A minibinder for small nuclear ribonucleoprotein E

The surface this binder covers on eukaryotic small nuclear ribonucleoprotein E runs from an extended loop near the N terminus, across a short helix, to the neighbouring strands. The 92-residue minibinder meets it with a long loop and two helices.

Target sequence: MSGRQQRVMIQPINVIFRHLQQQTRVSLWLYDNVEYRLEGKIIGFDEFMNVTLADAEEVHMNAQKDRKPLGRLLLKGDNITLIQPAM

Starting binder: GAIINPKAYVESDKTPEEILNDIQEKIKMLEEKKEEKSERLFNMLISAIKDEIKQVYKVIPESEEMKKLKKELYKRLKELKKEYKELKKKNQ

Every structure and every effect on binding described here is computed, not measured. Each step mutates the incumbent, the best design so far, and is compared with it. At the start, the binder's loop forms backbone hydrogen bonds with target Val8, Ile10, Thr81 and Ile83, while its helices gather around target Phe17.

Step 1. Binder loop residue Tyr9 lies along target Met9, Ile10 and Gln11 and hydrogen-bonds to Gln11. What verdict would you give p.Tyr9Val?

Result: Neutral; predicted binding is flat, and the incumbent stays. Valine only grazes this stretch. Contacts shift elsewhere, with binder Leu41 reaching target Asp46 and Glu47, which may offset the loss.

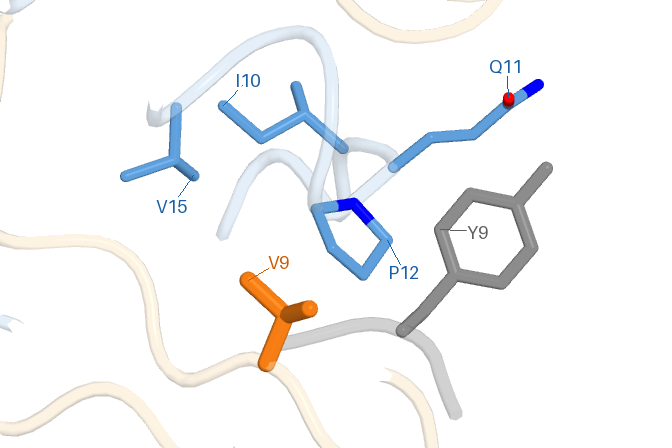
Here p.Tyr9Val appears near target Ile10, Gln11 and Pro12, with the old binder laid onto the new pose, the old side chain gray, the new one orange and target residues blue. The close-ups each come from a single predicted structure, whose polar contacts are dashed; the discussion ignores those that don't recur across predictions.

Step 2. Asp51, in the binder's second helix, makes only faint contact with target Gln11 and Asn14. Does p.Asp51Tyr make this a weaker binder?

Result: Yes, it is predicted to be weaker and is set aside. The variant cannot be placed on the target with confidence, so there are no contacts to explain the loss.

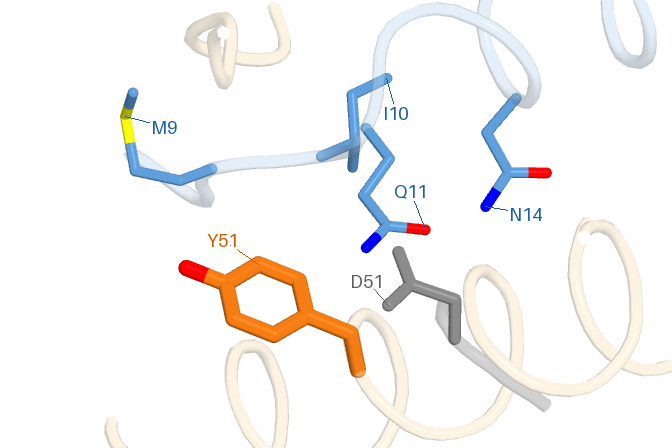
The p.Asp51Tyr site is shown with target Met9, Ile10, Gln11 and Asn14.

Step 3. Glu25, in the binder's first helix, rests against target Gln21. What is the expected outcome of p.Glu25Gly relative to the incumbent?

Result: Likely improved, by a large margin, and this variant becomes the incumbent. Glycine hardly reaches Gln21. Binder Met29 gains contact with target Leu20, binder Leu41 with target Asp46 and binder Met44 with target Ile13, while binder Lys26 leaves Gln21 and Met44 leaves Asp46. Removing the side chain may let the helices settle more comfortably against the target.

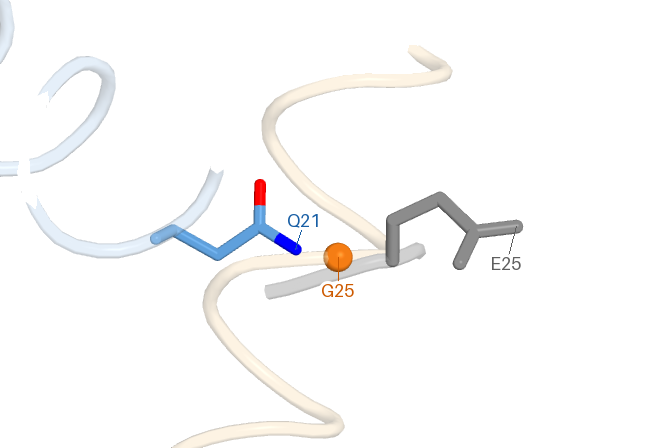
The p.Glu25Gly site is shown beside target Gln21.

Step 4. Binder loop residue Ala2 just brushes target Thr81, Leu82 and Ile83. Is the p.Ala2Pro variant a weaker or stronger partner?

Result: Apparently neither, in the prediction, so alanine stays. Proline also sits loosely near Thr81 and Leu82, suggesting that neither side chain contributes much.

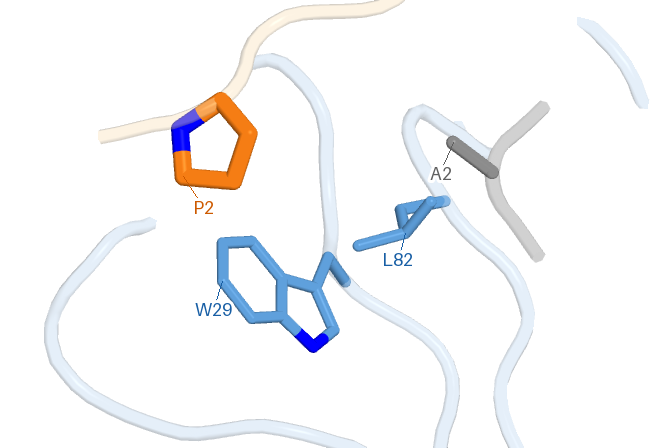
Target Trp29 and Leu82 are drawn with p.Ala2Pro, the old binder overlaid on the new pose.

Step 5. Lys26, in the binder's first helix, lies against target Phe17 and Arg18 and hydrogen-bonds to target Asn14, including its backbone. Is p.Lys26His a gain or a loss for binding?

Result: A large predicted loss, and lysine stays. Histidine still touches Phe17 and Arg18, but its hydrogen bonds go to target Gln21 instead. The shorter, stiffer side chain probably cannot reach Asn14 as lysine's amino group does.

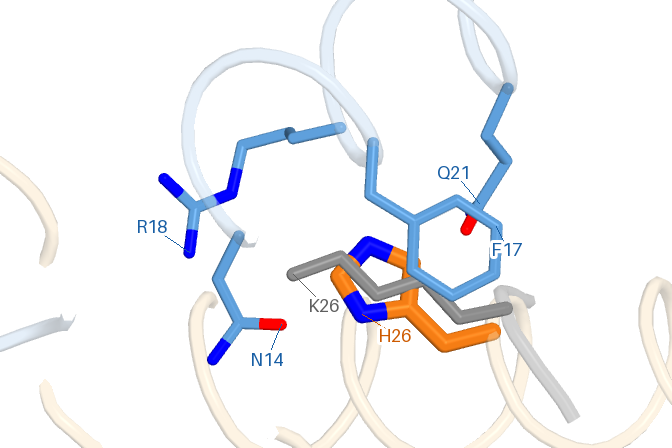
Target Asn14, Phe17, Arg18 and Gln21 surround p.Lys26His.

Step 6. Asp22, in the binder's first helix, forms a salt bridge with target Arg18 and a hydrogen bond with target Gln22. What verdict would you give p.Asp22Asn?

Result: Neutral; computed binding is flat, and the incumbent stands. Asparagine loses the salt bridge but stays against Arg18 and hydrogen-bonds to target Gln21. The negative charge seems dispensable when a similarly sized polar group replaces it.

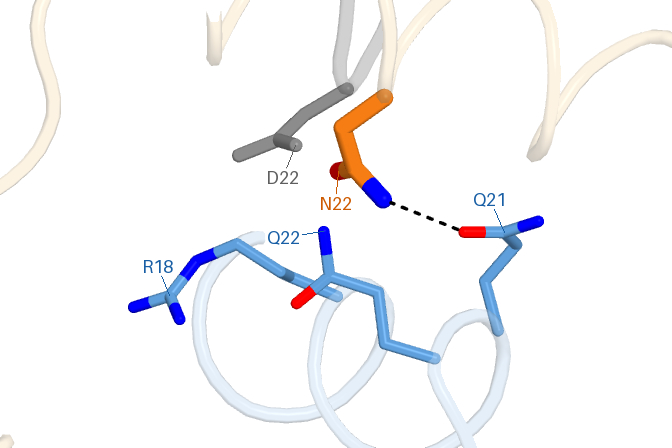
The p.Asp22Asn site is shown with target Arg18, Gln21 and Gln22.

Step 7. Binder loop residue Glu11 lies against target Arg7 and Met9. Might p.Glu11Gln make this a weaker binder?

Result: Not weaker, just about equivalent as modelled, and the mutation is not kept. Glutamine touches the same residues, so shape may matter more here than charge.

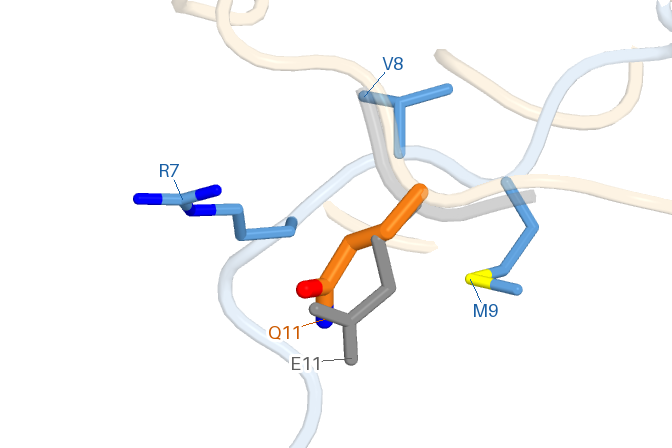
Target Arg7, Val8 and Met9 are drawn beside p.Glu11Gln.

Step 8. In the incumbent, binder Tyr9 still lies along target Met9, Ile10 and Gln11. What binding outcome do you expect from p.Tyr9Phe?

Result: Binding is expected to be impaired, so tyrosine stays. Phenylalanine keeps the same neighbours, and binder Asp51 gains a hydrogen bond to target Gln11. The contacts do not explain the loss. Nor is the hydroxyl clearly essential, since valine is tolerated in the starting design.

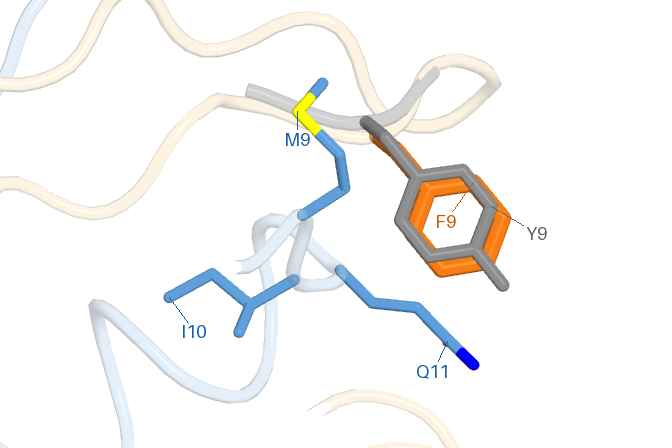
The p.Tyr9Phe site is shown along target Met9, Ile10 and Gln11.

Step 9. Binder Lys26 spans target Phe17 and Arg18 and hydrogen-bonds to target Asn14. Is the p.Lys26Tyr variant a weaker or stronger partner?

Result: Much weaker, it appears from the prediction, and it is dropped. Tyrosine touches the same residues without the hydrogen bonds. Binder Ile49 also loses target Phe17, and binder Glu52 loses target Asn14. As with histidine, a ring seems a poor substitute for a flexible hydrogen-bond donor.

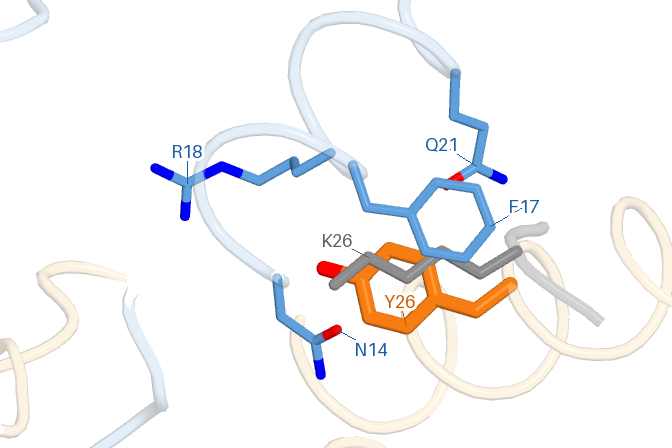
The p.Lys26Tyr site is shown with target Asn14, Phe17, Arg18 and Gln21.

Step 10. Binder loop residue Ile3 only skims target Pro12, Thr81 and Leu82. In your view, is p.Ile3Pro a gain or a loss?

Result: A predicted gain, and the variant becomes the incumbent. Proline sits against target Tyr31 and Asp78. Next door, binder Ile4 gains contact with target Pro12 and Leu82 and a backbone hydrogen bond with target Ile80, although the second helix gives up some contact. Proline restricts the backbone and may hold the loop in a shape that suits this edge.

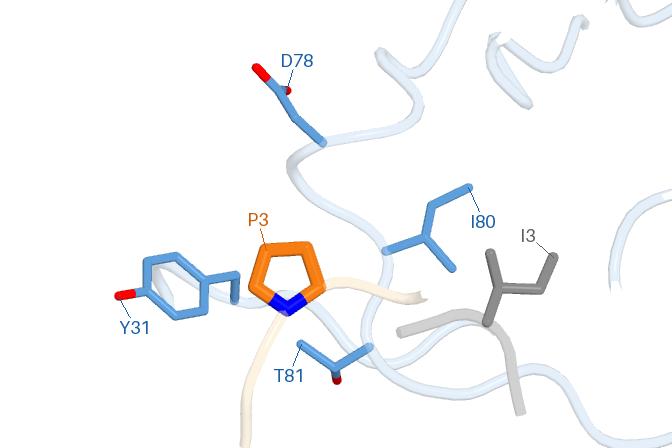
Target Tyr31, Asp78, Ile80 and Thr81 are drawn with p.Ile3Pro, the old binder overlaid on the new pose.

Step 11. Binder loop residue Lys14 touches target Arg18, placing like charges close together. What verdict would you give p.Lys14Glu?

Result: Neutral; predicted binding is flat, and lysine stays. Both the new glutamate and binder Asp13 form salt bridges with Arg18. Such pairs may gain little in a flexible loop, where water competes for the charges.

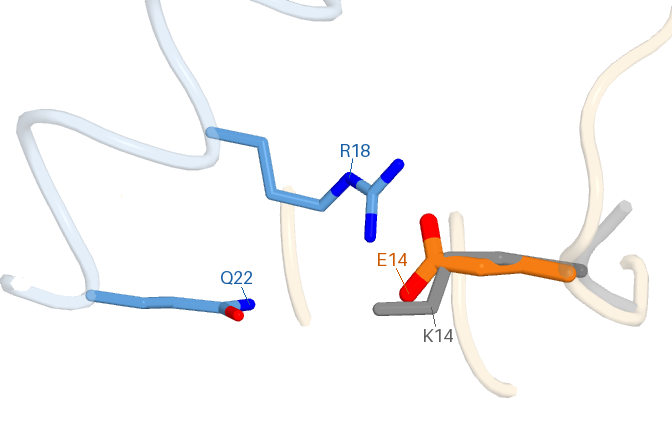
The p.Lys14Glu site is shown near target Arg18 and Gln22.

Step 12. Binder Gly1 scarcely meets target Tyr31 and Thr81, and Lys37, in the loop between the binder's helices, has no lasting target contact. Do p.Gly1Ala and p.Lys37Phe together make a weaker binder?

Result: Not weaker; predicted to be stronger, in fact, and both are carried forward. Binder Ala1 rests on target Thr81, while binder Phe37 only grazes target Phe17. Among other shifts, binder Leu41 gains target Phe45 and Asp46 as binder Met44 leaves Phe45. Added nonpolar contact may help, but neither mutation is tested alone, so neither can take the credit.

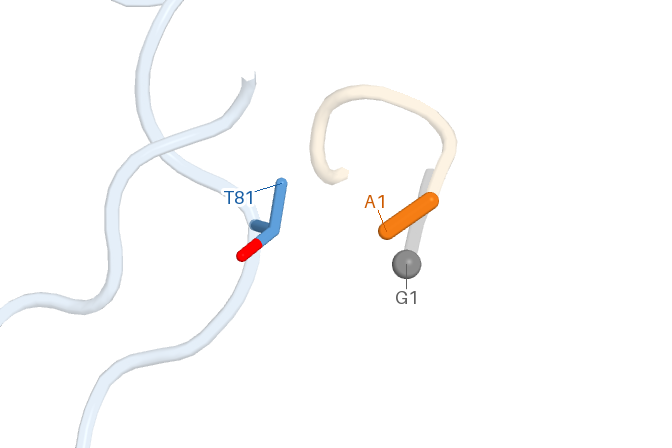
The p.Gly1Ala site is shown beside target Thr81.

Step 13. Gln55, in the binder's second helix, leans on target Met9. What is the expected outcome of p.Gln55Val?

Result: Likely comparable to the incumbent, which stays. Valine touches target Val8 instead, while binder Val56 loses its contact there. This looks like an exchange with little net effect.

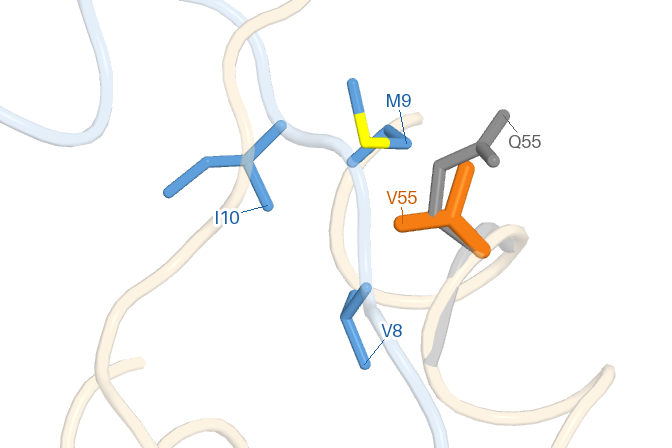
Target Val8, Met9 and Ile10 are drawn beside p.Gln55Val.

Step 14. Binder loop residue Ala8 lies at the fringe of target Ile10, Gln11 and Pro12. Is the p.Ala8Leu variant a weaker or stronger partner?

Result: Apparently neither, as computed, and alanine stays. Leucine's contact is just as faint, so its extra bulk probably finds nothing to fill.

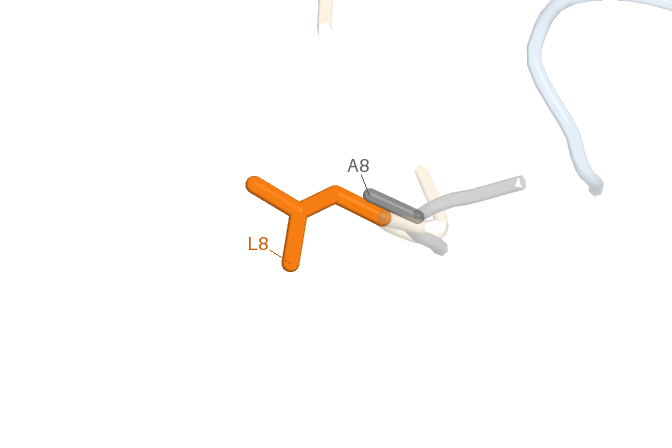
The p.Ala8Leu site is shown with no target residue close enough to draw.

Step 15. Arg40, in the binder's second helix, touches target Glu47. Would you call p.Arg40Asp a gain or a loss?

Result: Seemingly neither; the prediction is a wash, and arginine stays. Aspartate puts a like charge near Glu47 at no evident cost, perhaps because water screens the repulsion.

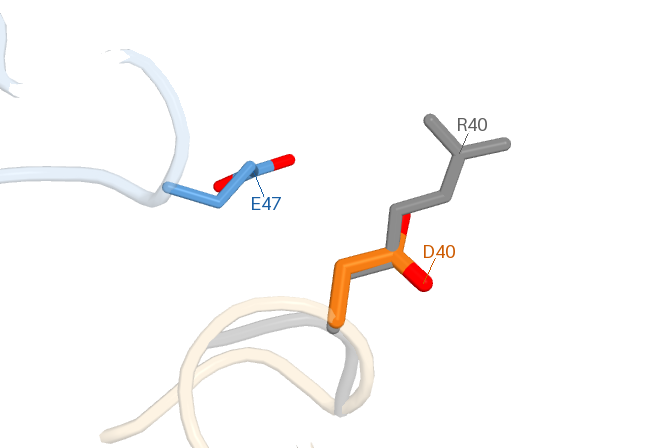
The p.Arg40Asp site is shown beside target Glu47.

Step 16. Binder Asp22 pairs with target Arg18 and hydrogen-bonds to target Gln22, while binder Gly25 hardly reaches target Gln21. What verdict would you give p.Asp22Tyr with p.Gly25Trp?

Result: Unfavourable; predicted binding goes down, and neither is kept. Tyrosine touches Arg18 and Gln22 without the polar bonds, and tryptophan lies against Gln21. Binder Lys26 also loses its hydrogen bond to the backbone of target Asn14. Bulk may displace the first helix, which would fit step 3, but the two mutations' effects cannot be separated.

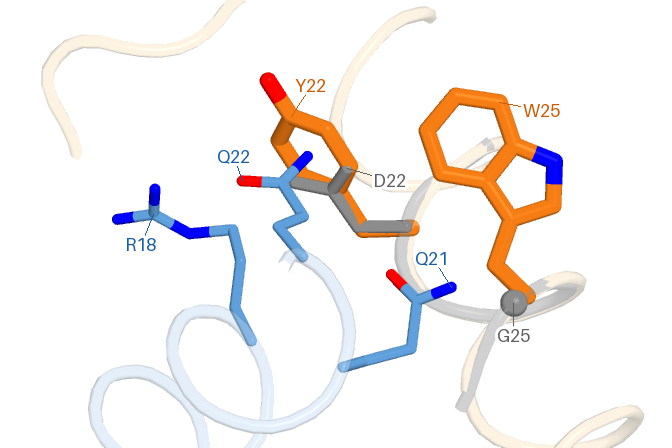
Target Arg18, Gln21 and Gln22 are drawn with p.Asp22Tyr and p.Gly25Trp.

Step 17. Leu30, in the binder's first helix, touches target Phe17, and Ala48, in the second, hydrogen-bonds through its backbone to target Asn14. Do p.Leu30Met and p.Ala48Lys together make a weaker binder?

Result: Yes, weaker in the prediction, so the incumbent stands. Methionine keeps the Phe17 contact. Lysine keeps the backbone bond, touches target Ile13 and hydrogen-bonds to target Gln11, but binder Leu41 loses target Phe45. The second helix may sit less well, though neither mutation can be blamed alone.

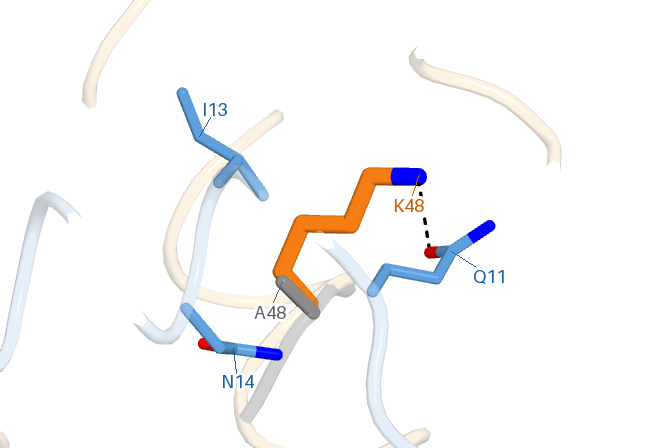
The p.Ala48Lys site is shown with target Gln11, Ile13 and Asn14.

The best design overall is the incumbent from step 12, carrying p.Gly1Ala, p.Ile3Pro, p.Glu25Gly and p.Lys37Phe. It is predicted to bind far better than the start, and its interface is modelled with confidence.

Final binder: AAPINPKAYVESDKTPEEILNDIQGKIKMLEEKKEEFSERLFNMLISAIKDEIKQVYKVIPESEEMKKLKKELYKRLKELKKEYKELKKKNQ

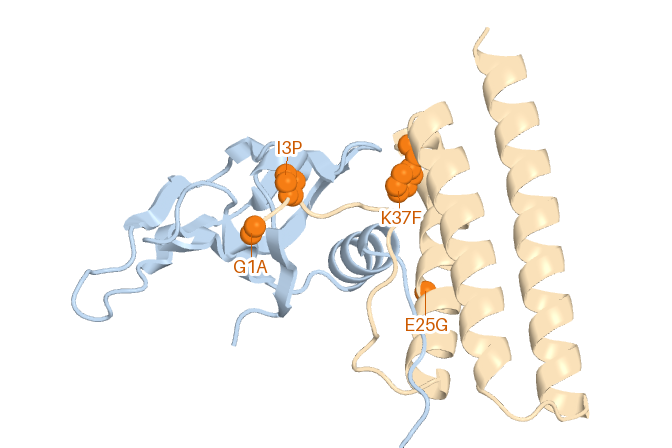
The whole final complex shows the target in pale blue, the binder in pale orange and the side chains that differ from the start as orange spheres.

For this target, the predictions favour a binder loop that pairs backbone to backbone: binder Ile4 with target Ile80, binder Val10 with target Ile10, and binder Ser12 with target Val8. Proline at binder position 3 appears to support this arrangement. On the binder's helices, they favour lysine at 26, reaching target Asn14 beside Phe17, and glycine at 25, opposite target Gln21. Nonpolar binder residues Met29, Leu30, Leu41, Met44 and Leu45 cover target Ile13, Phe17, Leu20 and Phe45. Binder Ala1 and Phe37 are supported only as a pair.

The charge changes tried singly at binder positions 11, 14, 22 and 40 make little predicted difference. The predictions argue most strongly against histidine or tyrosine at binder position 26. They also disfavour phenylalanine at 9, tyrosine at 51, large aromatics at 22 and 25 together, and methionine at 30 combined with lysine at 48.